# A nanobody against an Hpt domain protein from Litoreibacter

The surface we are looking at today is a helical, largely acidic face of an Hpt domain-containing protein from Litoreibacter, with hydrophobic and basic side chains among its carboxylates. Our starting nanobody covered it with CDR2 and CDR3.

The target: MQQSVVESGLSHIRLRFLALLDERLDKLELEIDGIALPQRRARALASIQAEAHKIAGTAAVIGFSELGQIAALVDHSIASFCAENCNENSIKKIQGQVDELIEAGVKVVQAHSAG

The starting nanobody: QVQLQESGGGLVQAGGSLRLSCAASGSDFRIYDFGWYRQAPGKEREFVAGITRYGRTKYADSVKGRFTISRDNAKNTVYLQMNSLKPEDTAVYYCAVLEPNYEYGSYDWDGPMDYWGQGTQVTVSS

Predicted structure:
Amino acid sequence: MQQSVVESGLSHIRLRFLALLDERLDKLELEIDGIALPQRRARALASIQAEAHKIAGTAAVIGFSELGQIAALVDHSIASFCAENCNENSIKKIQGQVDELIEAGVKVVQAHSAG
Amino acid sequence: QVQLQESGGGLVQAGGSLRLSCAASGSDFRIYDFGWYRQAPGKEREFVAGITRYGRTKYADSVKGRFTISRDNAKNTVYLQMNSLKPEDTAVYYCAVLEPNYEYGSYDWDGPMDYWGQGTQVTVSS
């Protein structure tokens, strides 16, 4: 009895997370291409970091620990990039990490799509 | 250069189904986003459905729930499954390569397209 109530509560939180994740993925897919464009790079990185931060803050609590870990890596890598040299190798590394985050998020959404 | 060839159009009764195919060649299919568009006589071309290189999909409100876009990277082909067809779905359907528009803060599927297919006619009779 008490187990089913807890699982129902988690289901509602998980559904909200998945809906928000879908919206965050829209932003991530738009912004990843902006990393390559010098005049849009700063805005792209800031937007990506904000979305990654929010994913990292909630994903593990609701059972998506791997997604949360990838998001945290993106968050930290962007923070380090902004504090250091903005060279081409750092840009390619961040692009790869964001690509991995998007792929992980897509898998989560697809595995839990409404049936 | 990406070359696009649509197929699968035809005449179908209202309520029926068709599956359109878009074969792509000339470059690495996996790195591109694709869209389906349609143009009825005397009207402007409009967005129908899009699919990103990550497999995420978007739909125009008028087709949501009835049409499904998909891609098969092994066959370099994008598909549009059209169910519950209505006479207002009658149009020439085009496949296009999509360029994201960053200025609006979300995907702008109405933005410029670099490459278009020749189109395939879909006619839905009442």

All structures and binding changes came from a prediction model and were not measured. Numbering runs sequentially along each chain, without an antibody scheme.

## Tyr104→Ser

We began with the binder's Tyr104, in CDR3, which had no steady contact with the target. Modeling suggested that with serine there, the binder gained affinity. Ser104 made no steady contact either, and the binder's Arg56 stopped packing on target Glu29, so the contacts did not explain the gain. This mutant became the running best.

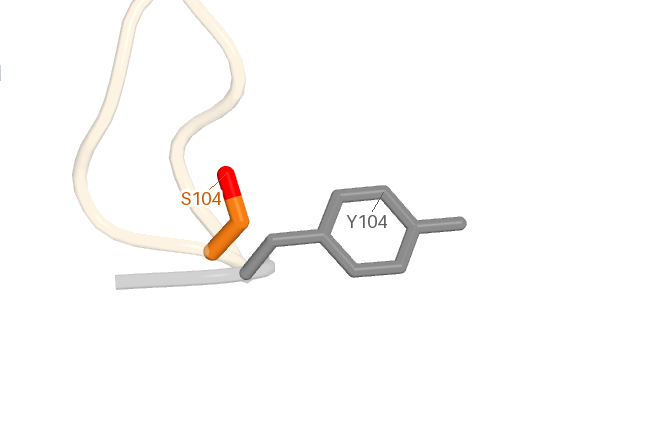
Tyr104→Ser, with the old side chain gray and the new one orange; target residues, blue in these close-ups, are too distant to appear. Each close-up shows one of several predicted models, with close polar atoms joined by dashes; the text goes by what most predictions agree on, which may be fewer bonds.

## Arg53→Asp

The binder's Arg53, in CDR2, formed a salt bridge with target Asp33. Aspartate appeared, in the model, to compromise binding severely. No reliable pose emerged, probably because attraction had turned into repulsion between carboxylates.

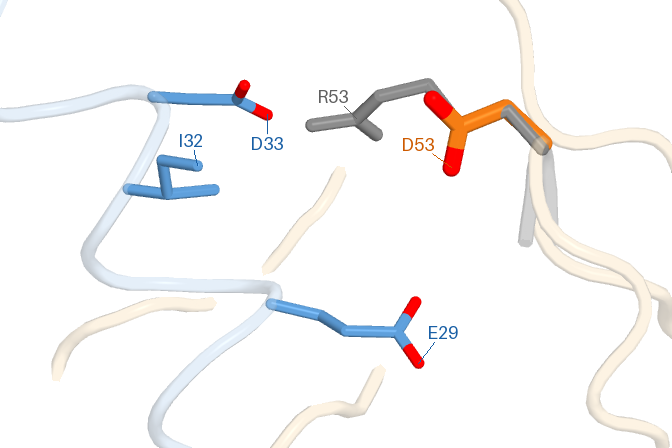
Arg53→Asp laid onto the earlier pose, with target Glu29, Ile32 and Asp33.

## Tyr54→Leu

Next door, the binder's Tyr54 lay against target Glu29, Asp99, Ile102 and Glu103, and hydrogen-bonded to Asp99. With leucine, predicted binding worsened. Leu54 still touched Glu29 and Ile102, and its backbone hydrogen-bonded to Glu29, but it missed Asp99 and Glu103, presumably for want of the ring and hydroxyl.

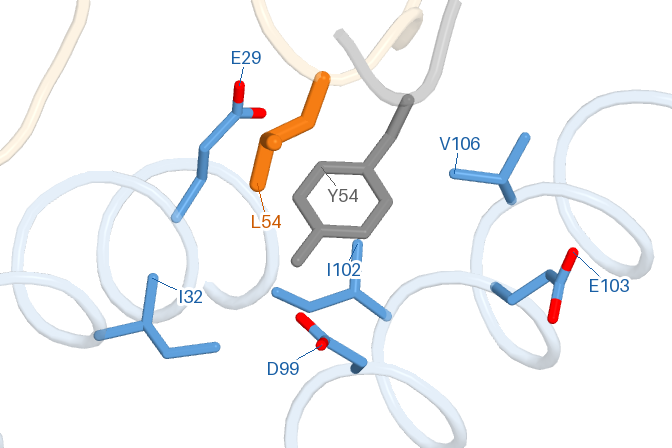
Tyr54→Leu, with target Glu29, Asp99, Ile102 and Glu103.

## Tyr54→Gly

Glycine removed that same side chain, which spanned target Glu29 to Glu103. This mutant was predicted to bind far less avidly than the running best. The model could not place it with confidence, suggesting that the tyrosine was an anchor.

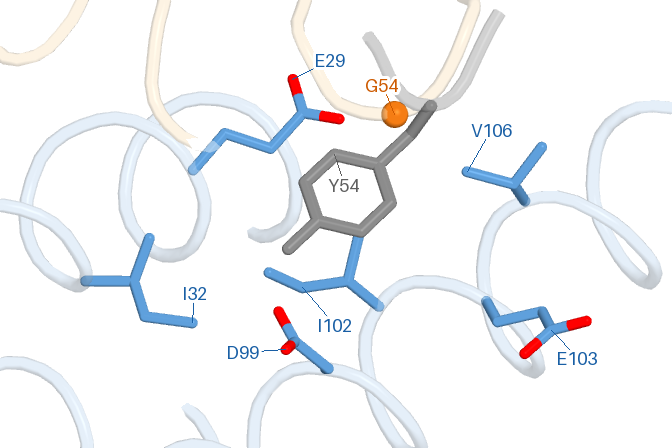
Tyr54→Gly, with target Glu29, Asp99, Ile102 and Glu103.

## Pro100→Arg

In CDR3, the binder's Pro100 rested on target Leu30. Modeling suggested that with arginine, the binder retained about the same affinity. Arg100 kept that contact and added a salt bridge to target Asp33, while the binder's Tyr107 lost its packing on Glu29. Gain and loss may have cancelled, and proline stayed.

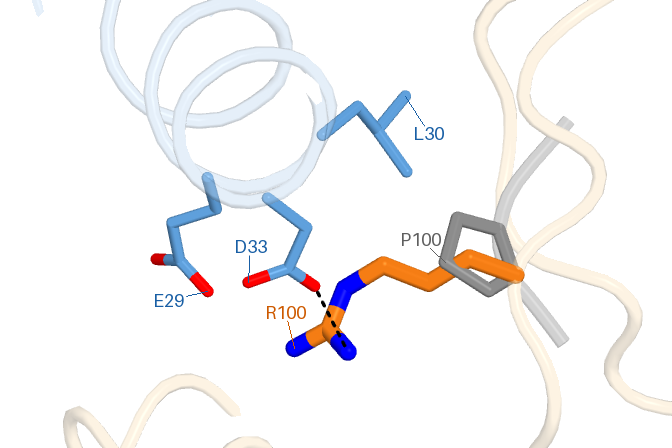
Pro100→Arg, with target Glu29, Leu30 and Asp33.

## Gly105→Asp

Further along CDR3, the binder's Gly105 only grazed target Lys27 and Leu30. In the predictions, aspartate boosted binding greatly. Asp105 lay against Lys27 and formed a salt bridge with it, which likely secured the loop. The binder's Ser106 now met target Asp26, and its Gly55 backbone bonded to Gln110. There were apparent costs: the binder's Lys58 lost its salt bridge to Asp26, and its own Asp33 came near the like-charged target Glu29. Tyr104→Ser/Gly105→Asp became the running best.

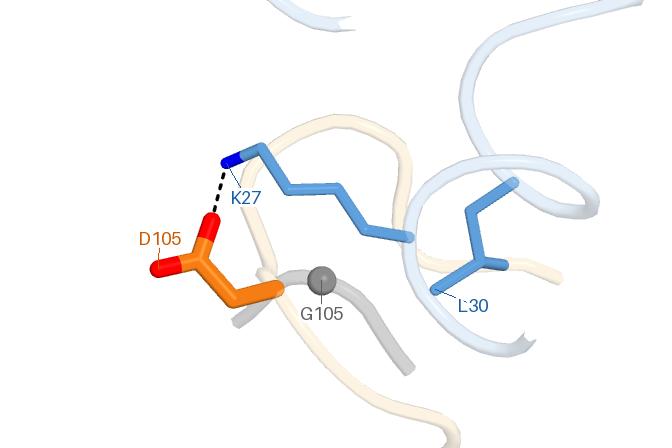
Gly105→Asp, with target Lys27 and Leu30.

## Glu99→Ile

The binder's Glu99, also in CDR3, had no lasting partner on the target. With isoleucine, computed binding held about steady. Ile99 found no partner either, so this charge probably mattered little to the interface. The change was not kept.

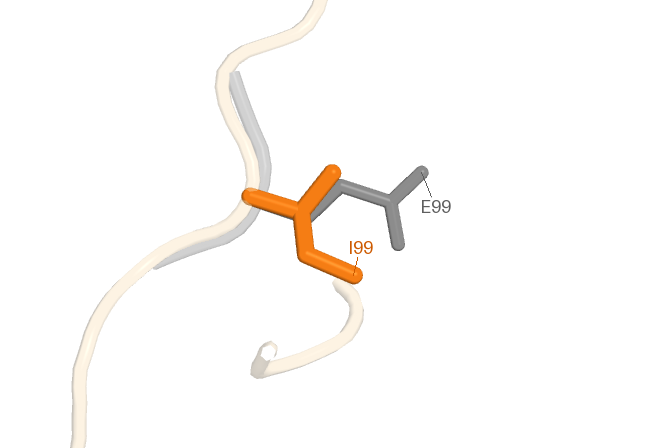
Glu99→Ile, with no target residue near enough to draw.

## Arg56→His

Back in CDR2, the binder's Arg56 formed salt bridges with target Asp22, Asp26 and Glu29, hydrogen-bonded to the Asp22 backbone, and leaned on Leu25, Asp26 and Val106. The histidine mutant was expected to bind far less avidly than the running best. His56 hydrogen-bonded to the same acids, but the salt bridges vanished, as did the binder's Asp105 and Ser106 contacts. A short, mostly neutral ring was probably a poor substitute for a long cation.

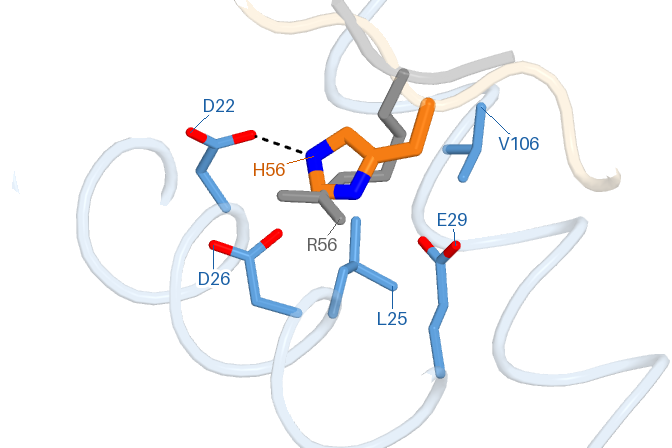
Arg56→His, with target Asp22, Leu25, Asp26, Glu29 and Val106.

## Arg56→Asn

Asparagine offered a small amide where the binder's arginine had met that acidic cluster. Modeling suggested that the binder lost much of its affinity. No dependable pose resulted, again pointing to a need for charge and reach.

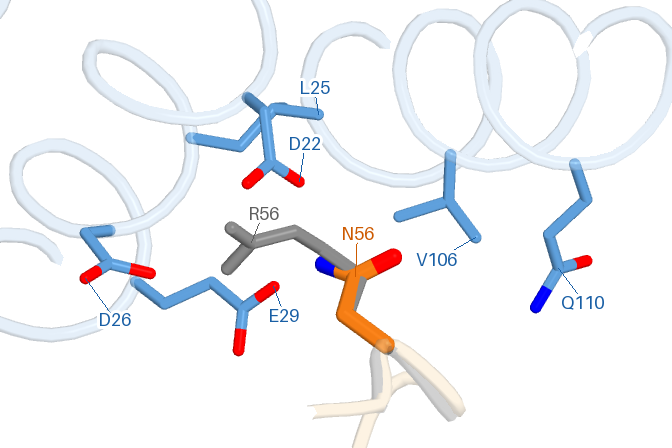
Arg56→Asn laid onto the earlier pose, with target Asp22, Asp26, Glu29 and their neighbors.

## Tyr102→Asn

The binder's Tyr102, in CDR3, packed against target Leu30 and Arg40, and its backbone hydrogen-bonded to Arg40 and Arg43. Asparagine appeared to compromise predicted binding badly. Asn102 touched only target Leu37, and the binder's Asp105 and Ser106 lost their partners. The broad ring may have held the whole loop in place.

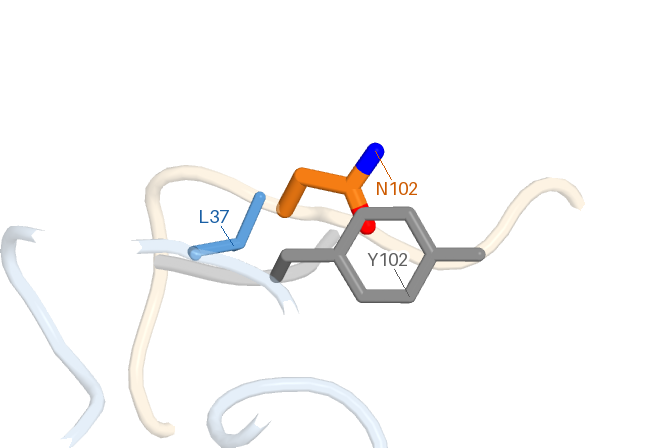
Tyr102→Asn, with the old binder laid onto the new pose, beside target Leu37.

## Tyr54→His

Histidine put a smaller ring where the binder's Tyr54 touched target Glu29, Asp99, Ile102 and Glu103. Here, modeled binding worsened sharply. His54 hydrogen-bonded to Glu29 and Asp99 and touched Ile102, but missed Glu103. The binder's Gly55 and Tyr107 also lost hydrogen bonds, to Gln110 and Glu29 respectively. Bonding to Asp99 was apparently insufficient without tyrosine's size.

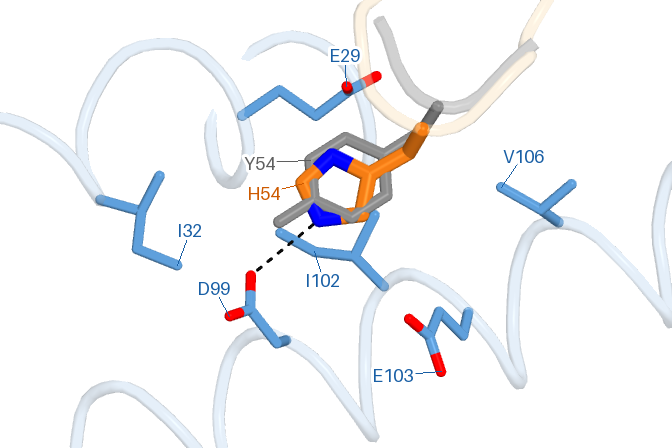
Tyr54→His, with target Glu29, Asp99, Ile102 and Glu103.

## Tyr107→Arg

In CDR3, the binder's Tyr107 covered target Asp26, Glu29 and Leu30, hydrogen-bonding to Glu29 and, through its backbone, to Asp26. The arginine mutant was predicted to bind much less avidly than the running best. Arg107 had only a salt bridge to Glu29, and the binder's Asp105 stopped packing on Lys27. Even on this acidic face, charge seemingly could not replace the ring's fit.

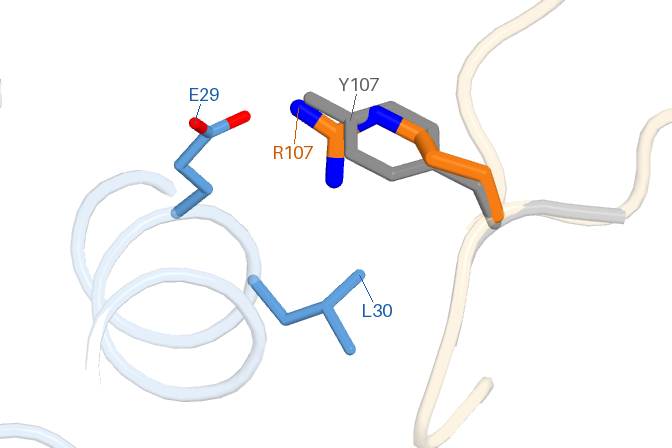
Tyr107→Arg, with the old binder laid onto the new pose, beside target Glu29 and Leu30.

## Tyr54→Val

Valine put a short, branched side chain in place of the binder's tyrosine between target Glu29 and Asp99. Modeling suggested a large loss of affinity. Val54 touched only Ile102, and the binder's Gly55 let go of Gln110. Valine was probably too short to span the site.

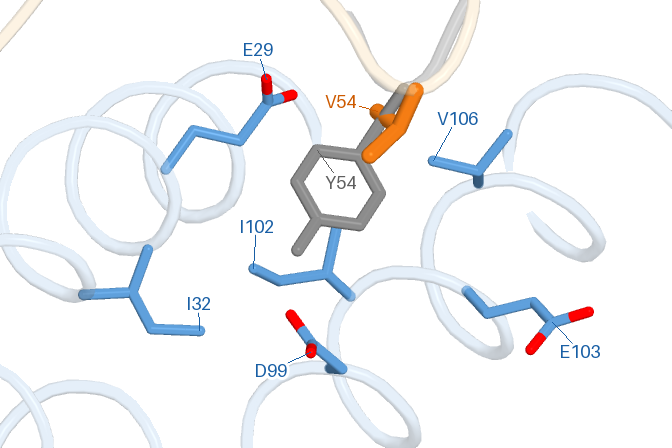
Tyr54→Val, with target Glu29, Asp99, Ile102 and Glu103.

## Glu103→Val

The binder's Glu103, in CDR3, had paired with target Arg40 at the start, but by now merely brushed Arg43. Valine appeared, in the model, to weaken binding greatly. Val103 made no steady contact, and the binder's Asp105 lost Lys27, although its Lys58 regained Asp26. The glutamate's own contacts did not explain this; perhaps it influenced how the loop sat.

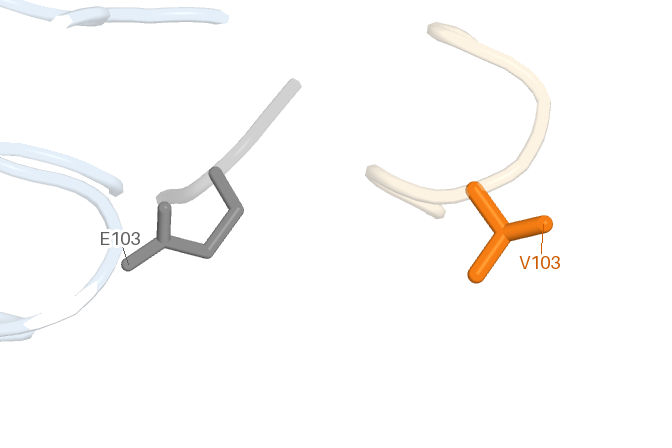
Glu103→Val, with the old binder laid onto the new pose and no target residue near enough to draw.

## Tyr54→Lys

Lysine brought a positive charge to where the binder's Tyr54 met target Glu29, Asp99, Ile102 and Glu103. Predicted binding fell steeply. Lys54 formed a salt bridge with Asp99 and touched Glu29 and Ile102, but missed Glu103, and the binder's Gly55 and Tyr107 lost the same hydrogen bonds as with histidine. Shape probably mattered more here than charge.

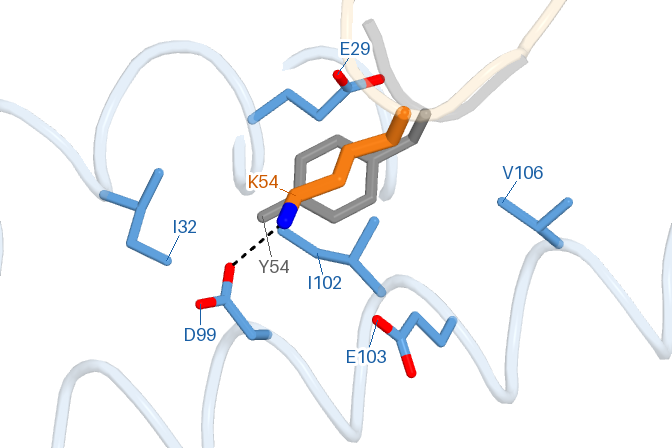
Tyr54→Lys, with target Glu29, Asp99, Ile102 and Glu103.

## What this target wants from a binder

The best design was Tyr104→Ser/Gly105→Asp, predicted to bind far better than the start, with an interface modeled at moderate confidence.

Its sequence: QVQLQESGGGLVQAGGSLRLSCAASGSDFRIYDFGWYRQAPGKEREFVAGITRYGRTKYADSVKGRFTISRDNAKNTVYLQMNSLKPEDTAVYYCAVLEPNYESDSYDWDGPMDYWGQGTQVTVSS

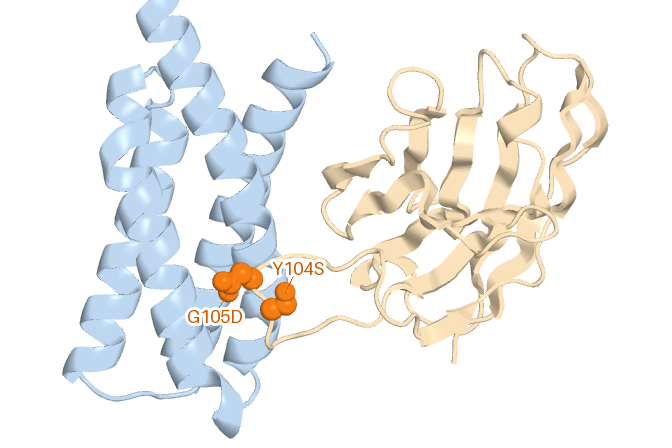
The final complex, target pale blue and binder pale orange, with the changed side chains as orange spheres.

In CDR2, the predictions favored a long cation, Arg56, against target Asp22, Asp26 and Glu29, and Arg53 facing target Asp33. Between them they favored the ring and hydroxyl of Tyr54, reaching from Glu29 to Asp99 and Glu103. No replacement tried there matched it.

In CDR3, they favored an acid, Asp105, opposite target Lys27, with the rings of Tyr102 and Tyr107 against target Leu30. They also preferred serine to tyrosine at binder position 104, and glutamate to valine at 103, for reasons the contacts left unclear. Binder positions 99 and 100 each tolerated the change tried.

The predictions argued against placing an acid opposite target Asp33, against shortening and neutralizing Arg56, and against trading a well-seated tyrosine for a smaller side chain or a new salt bridge.